Mutations in a minibinder against a mycobacterial polyketide cyclase

An arginine projects from a helix of the target, a polyketide cyclase from Mycobacterium, placing a positive charge beside a stretch of nonpolar side chains and neighbouring loops. A 67-residue minibinder meets this site with its first and third helices and with loop residues. All structures and changes in binding described here are computed predictions, and none has been confirmed by measurement.

Target sequence: MIGRPTYNRVQTYASDIVDVAAEDYWQLVTDWPAILDWMREEGRPVPLIRVELEAGHEVGRLPCTRNCHFDTRRLPVGIAVPECVPETLLHCDPVARFLYYNMEGEGPFGMRNYLATTEVDDLGDKRARVTFRGRFDLPADAPDAIVKPFIERIYDSIIHDIATTVAARAGVV

Starting binder sequence: MRRPPSEADIRLFNEYAEATDRYKETGSGEDYERALELYRRLLSNPAFREYAPIVNFLFNRFVLRRR

In the starting model, binder residues D21, F57, L58 and F62 surround that arginine, target R153, while binder F13, F48, Y51 and I54 gather around target I146. Each candidate is made from, and compared with, the best design so far, called the parent.

The first candidate carries D21G, and its predicted affinity for the target is much worse. In the parent, D21 on binder helix 1 forms a salt bridge with target R153. Glycine scarcely reaches the arginine, which gains a hydrogen bond to the backbone of binder A17. The lost charge pair is a likely cause, and glycine may also loosen the helix. D21 stays.

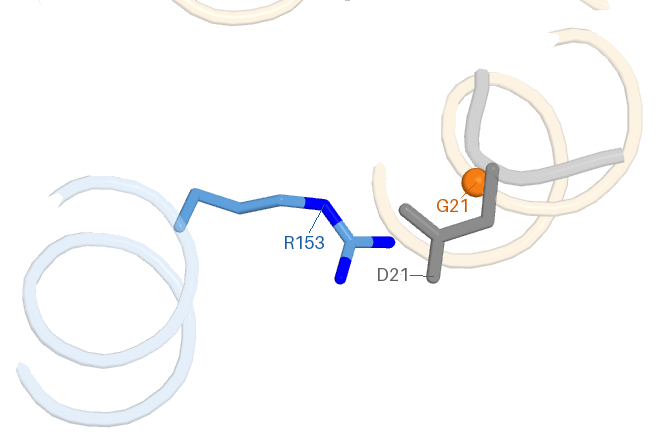
D21G beside target R153, with the old side chain in gray, the new residue in orange and the target in blue. In every panel, a dashed line is a polar contact in that particular model; the text counts only contacts that most of the models share.

With K24Y and P53T, interaction with the target is predicted to be disfavoured. K24 on helix 1 pairs with target D156, whereas tyrosine finds no lasting partner. On helix 3, threonine keeps the proline's contacts with target P76 and I79 and adds P45. The broken salt bridge is a plausible cost, although the two mutations are not tested separately. Neither is kept.

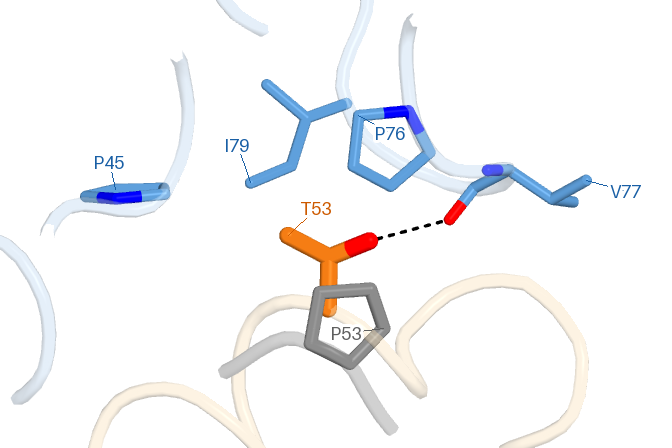
P53T with target P45, P76, V77 and I79.

With E50N and I54V, the binder is expected to grip the target less well. Loop residue 50 keeps its contact with target G78 but loses V77. On helix 3, the shorter valine retains target F109 and F150 but no longer reaches I79 or I146. Binder Y51 gains target F109, while binder F13 loses target P149. Thinner nonpolar packing may explain the decline, and the parent stands.

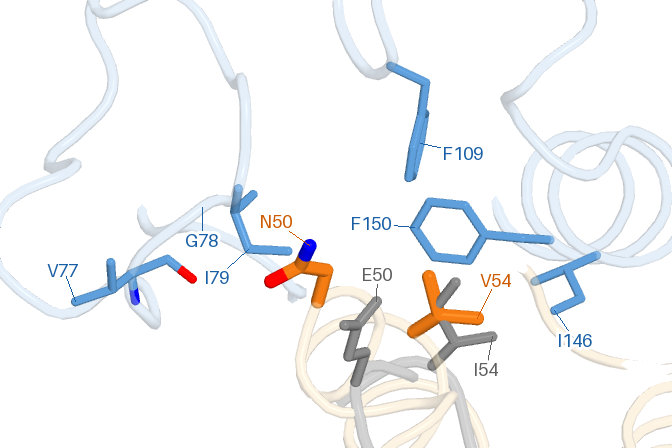
E50N and I54V with target V77, G78, I79, F109, I146 and F150.

Against the target, F57Y with F62Y makes for a much worse predicted binder. Both helix 3 phenylalanines lie against target R153 in the parent, and F57 also meets target R44, F150 and I154. The candidate cannot be placed reliably on the target, so its contacts are unknown. An added hydroxyl may be costly to bury, but neither position can be singled out. Both phenylalanines stay.

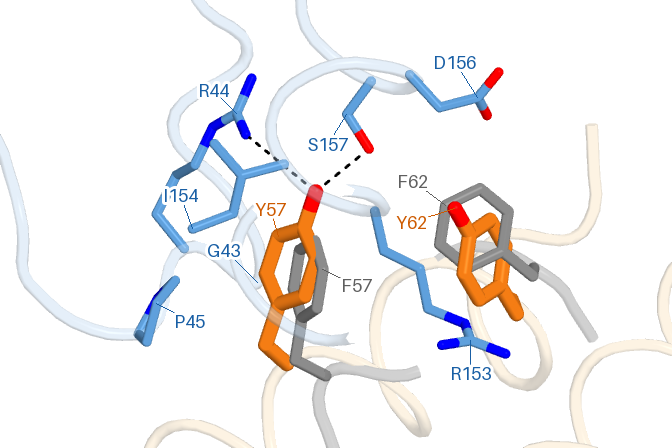
F57Y and F62Y with target residues including R44, R153 and I154.

The next candidate carries E50N and R65H, and predicted affinity is about the same. Asparagine only grazes target V77 and I79. In the binder's tail, histidine rests against target E42, which the arginine hardly reached, while binder R61 comes near the like charge of target R40. The pair is not kept. Its neutrality suggests, without proving, that I54V was the more costly mutation when it accompanied E50N.

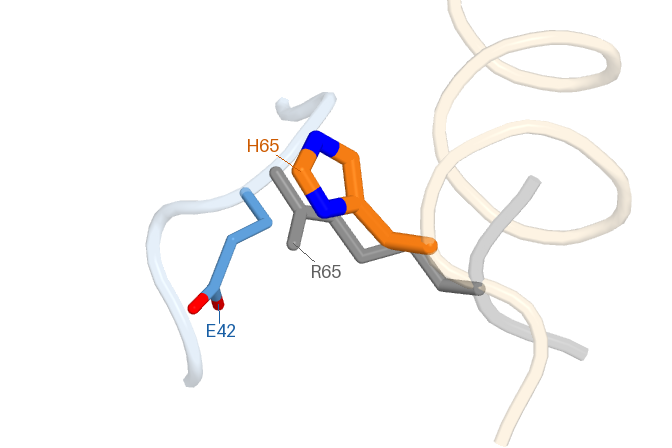
R65H beside target E42.

In the N60A variant, interaction with the target is predicted to be essentially unaffected. This helix 3 position only brushes target G43 with either side chain, so there is probably little to lose. Binder R61 gives up its hydrogen bond to the backbone of target S157 at no evident cost. The parent is retained.

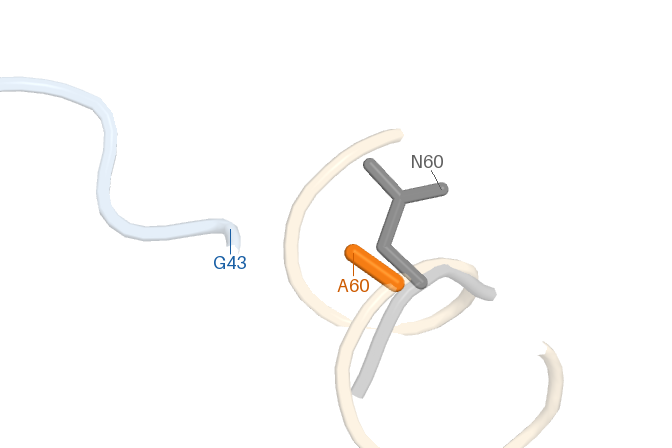
N60A beside target G43.

With F13W, the binder's modelled grip on the target is worse. Tryptophan on helix 1 keeps the phenylalanine's contacts with target I146 and P149 and donates a hydrogen bond to the backbone of target A145. The backbone of binder A17 also bonds to target R153. However, binder I54 loses target I146, suggesting that the larger ring disturbs neighbouring packing by more than the new bonds repay. F13 stays.

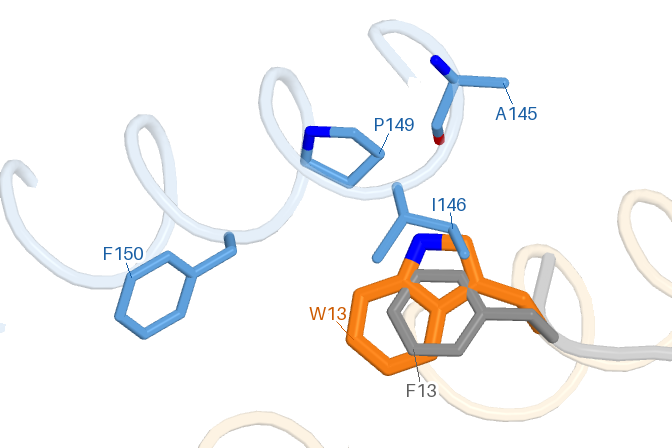
F13W with target A145, I146, P149 and F150.

F48I makes for a much worse binder in the prediction. From the loop before helix 3, the phenylalanine lies against target I146, which the shorter, branched isoleucine hardly reaches. The ring probably helps enclose that nonpolar side chain and may also support the binder's own loop. The mutation is dropped.

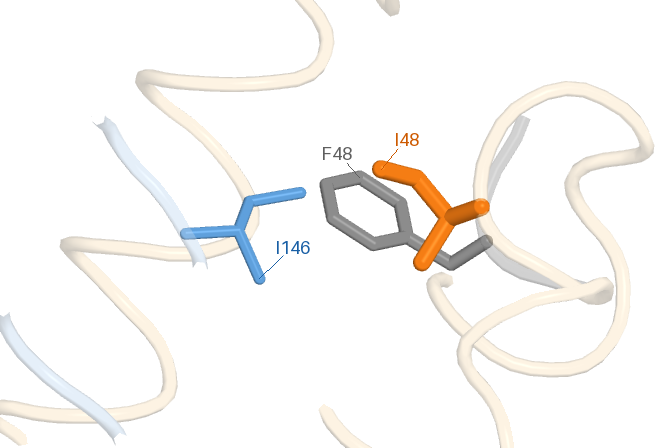
F48I beside target I146.

The next candidate carries I10L, and predicted affinity improves. Isoleucine on helix 1 contacts target A145, whereas leucine reaches both A145 and I146. The backbone of binder A17 also gains a hydrogen bond to target R153, and binder F62 meets target D156. Moving the branch outward by one carbon appears to improve the fit without adding bulk, and leucine generally suits helices better. This candidate becomes the parent.

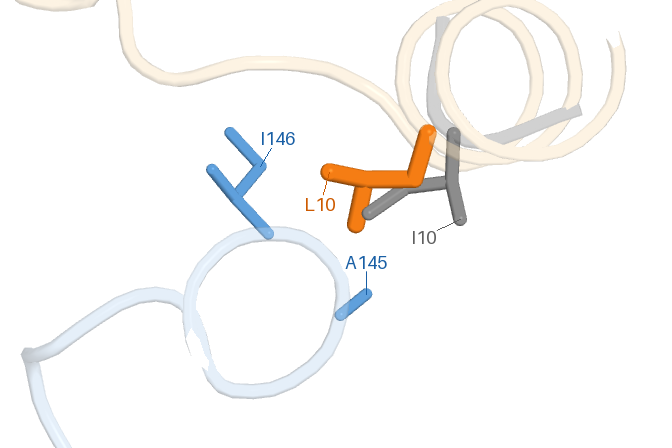
I10L with target A145 and I146.

In the P5R variant, interaction with the target is predicted to be strongly disfavoured. Proline in the binder's opening loop only skims target I146, and arginine makes no stable contact. Elsewhere, binder L10 loses target I146 as binder P4 gains it, binder R65 settles against target E42, and binder D21 still touches target R153 but loses the salt bridge. The rigid proline may therefore help position helix 1. P5 stays.

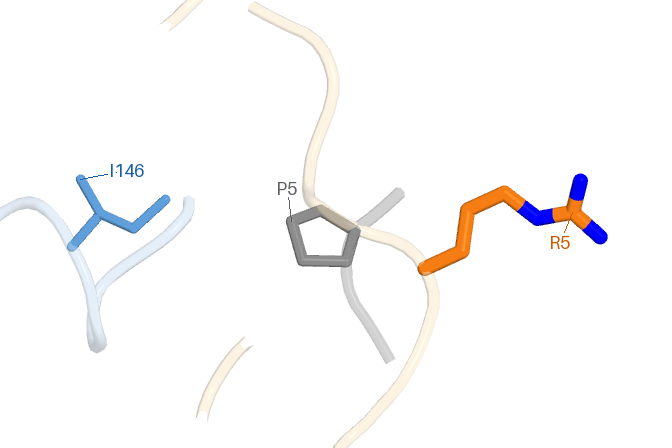
P5R near target I146.

With E18Q, the binder is expected to grip the target about as well as before. Glutamate and glutamine at this helix 1 position both make only glancing contact with target R153. Unlike binder D21, this acid forms no salt bridge to the arginine, which may be why its charge is dispensable. The parent is unchanged.

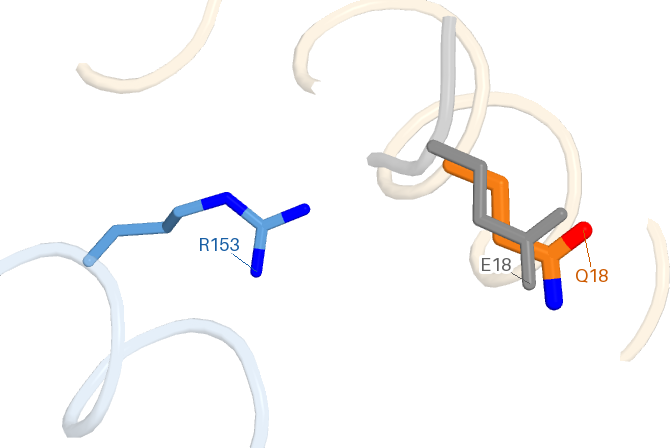
E18Q beside target R153.

Against the target, N14V with P53Q makes for a roughly unchanged binder in the prediction. On helix 1, asparagine lightly touches target A145 and P149, and valine only brushes A145. Proline 53 meets target P45, P76 and I79 in the current parent, and glutamine keeps P45 and P76. Both positions seem tolerant, although opposing effects could cancel. Neither mutation is carried forward.

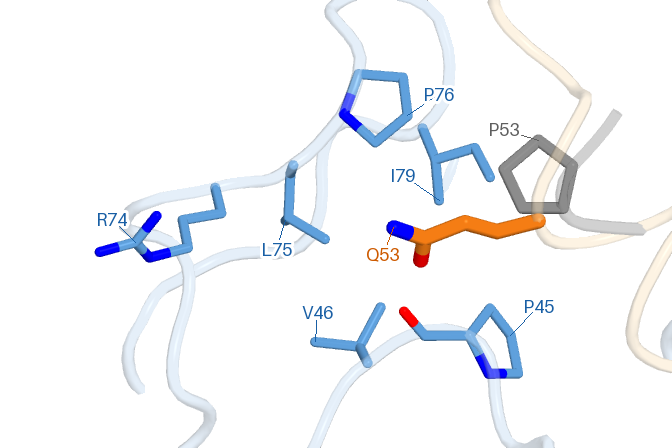
P53Q with target P45, V46, R74, L75, P76 and I79.

The next candidate carries L10F, and predicted affinity falls sharply. The ring keeps the leucine's contacts with target A145 and I146 and adds P143. Farther along helix 1, however, D21 loses its salt bridge to target R153, which gains a hydrogen bond to binder T20. The extra bulk may shift the helix, trading a charge pair for local packing. L10 stays.

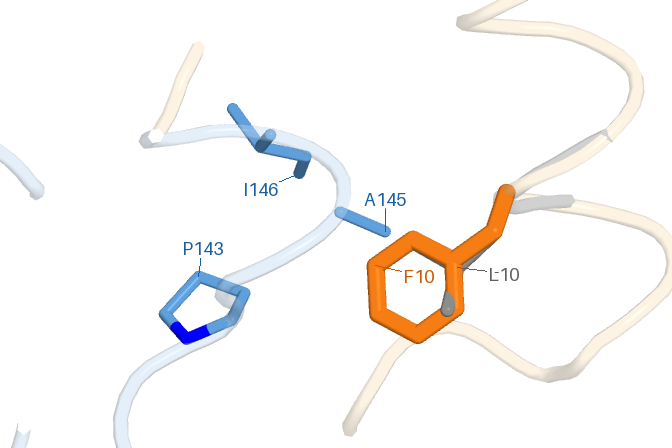
L10F with target P143, A145 and I146.

In the R65N variant, interaction with the target is expected to be largely unaffected. In the current parent, this tail arginine forms a salt bridge with target E42. Asparagine lies against the same glutamate and hydrogen bonds to it. As with histidine earlier, a different polar contact seems to serve about equally well. The parent is retained.

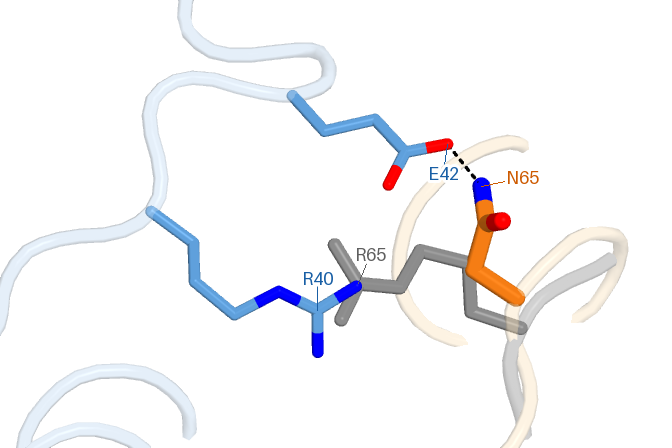
R65N with target R40 and E42.

With F13L, the binder is predicted to grip the target far less well. The parent's ring covers target I146 and P149, but the leucine candidate yields no trustworthy bound structure for comparison. Since the larger tryptophan also fares worse, this helix 1 position appears to suit the particular size and shape of phenylalanine, which stays.

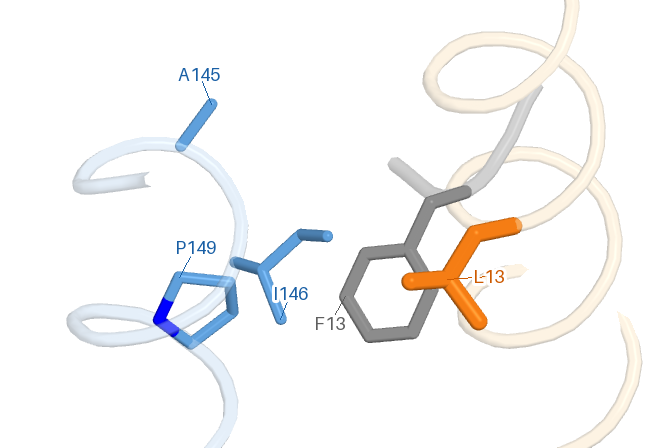
F13L with target A145, I146 and P149.

A52S with P53F makes for a better predicted binder. On helix 3, alanine 52 has no lasting target contact, and serine just grazes target P76. Where proline 53 met target P45, P76 and I79, phenylalanine reaches P45, V46, L75, I79, F109 and F150. Binder Y51 gains target F109, while binder E50 loses target V77, binder I54 loses target I79, and the binder A17 backbone loses its bond to target R153. Filling a nonpolar pocket among the target loops is a plausible explanation, though neither mutation is tested alone. Both enter the new parent.

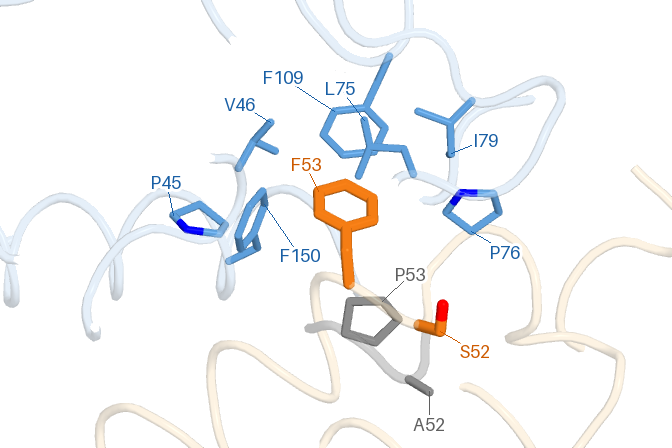
A52S and P53F with target P45, V46, L75, P76, I79, F109 and F150.

The next candidate carries L43K, and predicted affinity is roughly maintained. The position lies on binder helix 2, where neither leucine nor lysine makes a persistent contact with the target. That separation probably explains why the added charge matters little. The mutation is not kept.

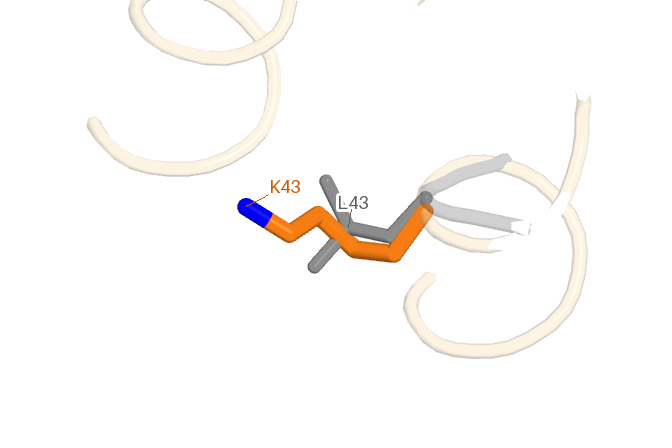
L43K, with no target residue near enough to be drawn.

With I54M and L58F, interaction with the target is predicted to be strongly disfavoured. On helix 3, methionine keeps target F109 and F150 but loses I146, while phenylalanine adds target P149 and F150 to the leucine's contact with R153. Binder Y51 loses target F109, and binder T20 and the A17 backbone gain hydrogen bonds to target R153. Crowding at the centre of the interface may outweigh the new contacts, but the cost cannot be assigned to either mutation. Both are dropped.

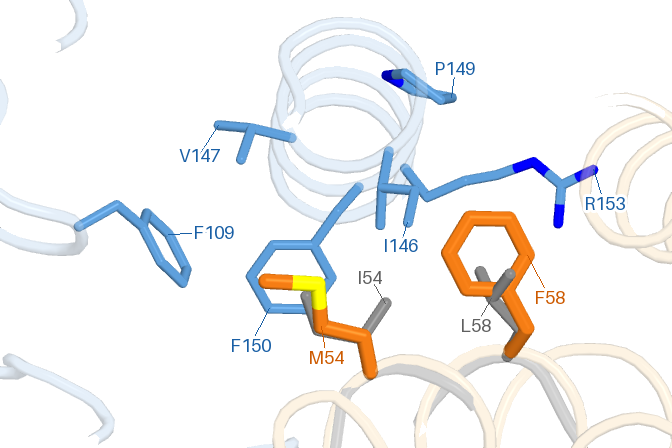
I54M and L58F with target F109, I146, V147, P149, F150 and R153.

With A17V, the binder is predicted to grip the target better. Alanine on helix 1 scarcely reaches target R153, whereas valine rests against both P149 and R153. Its added methyl groups probably fill a small gap beside the proline ring and the arginine's hydrocarbon stem, and the salt bridge from binder D21 remains intact. The mutation is kept.

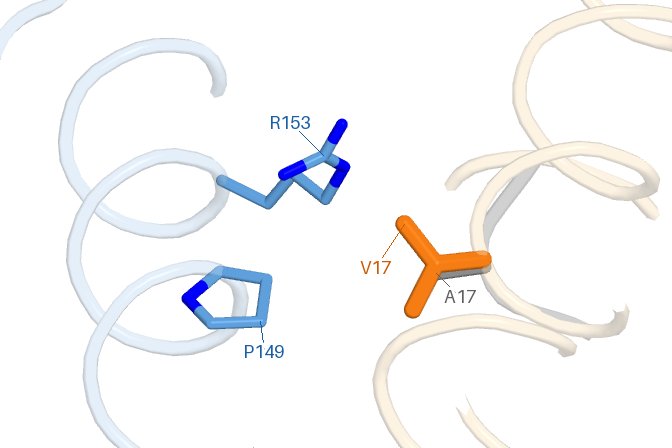
A17V with target P149 and R153.

The best design overall combines I10L, A17V, A52S and P53F. It is predicted to bind far better than the starting design, and its interface is modelled with confidence.

Final binder sequence: MRRPPSEADLRLFNEYVEATDRYKETGSGEDYERALELYRRLLSNPAFREYSFIVNFLFNRFVLRRR

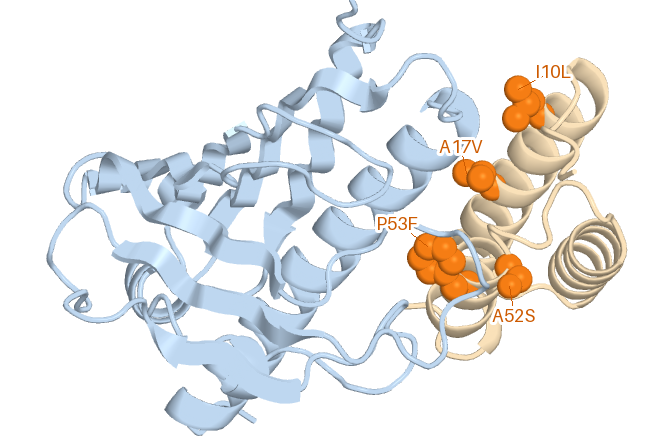
The whole final complex, with the target in pale blue, the binder in pale orange and the side chains that differ from the start as orange spheres.

The predictions favour a binder that closely covers the target's nonpolar surface around A145, I146, P149 and F150. On the binder, this means leucine at 10, phenylalanine at 13 and 48, and a small branched side chain such as valine at 17, with Y51 and I54 completing the cluster. An aromatic ring at 53, tested only alongside S52, extends the packing toward target P45, V46, L75 and F109. Target R153 is best served by an acid at binder position 21, with nonpolar V17, F57, L58 and F62 around it. Binder K24 and R61 supply positive partners for target D156 and D161, and binder R67 hydrogen bonds to target H160, although R61 and R67 are never varied.

The predictions disfavour oversized rings at binder positions 10 and 13, smaller aliphatic side chains at 13 and 48, arginine in place of P5, and changes that break the D21 salt bridge. Paired mutations also argue for caution in removing the charge at 24, reshaping 54 and 58, or adding hydroxyls at 57 and 62. Positions 14, 18, 43, 60 and 65 appear tolerant of the substitutions tried. Added contacts seem to help when they fill available space while preserving both the packing around target I146 and the charge pair at target R153.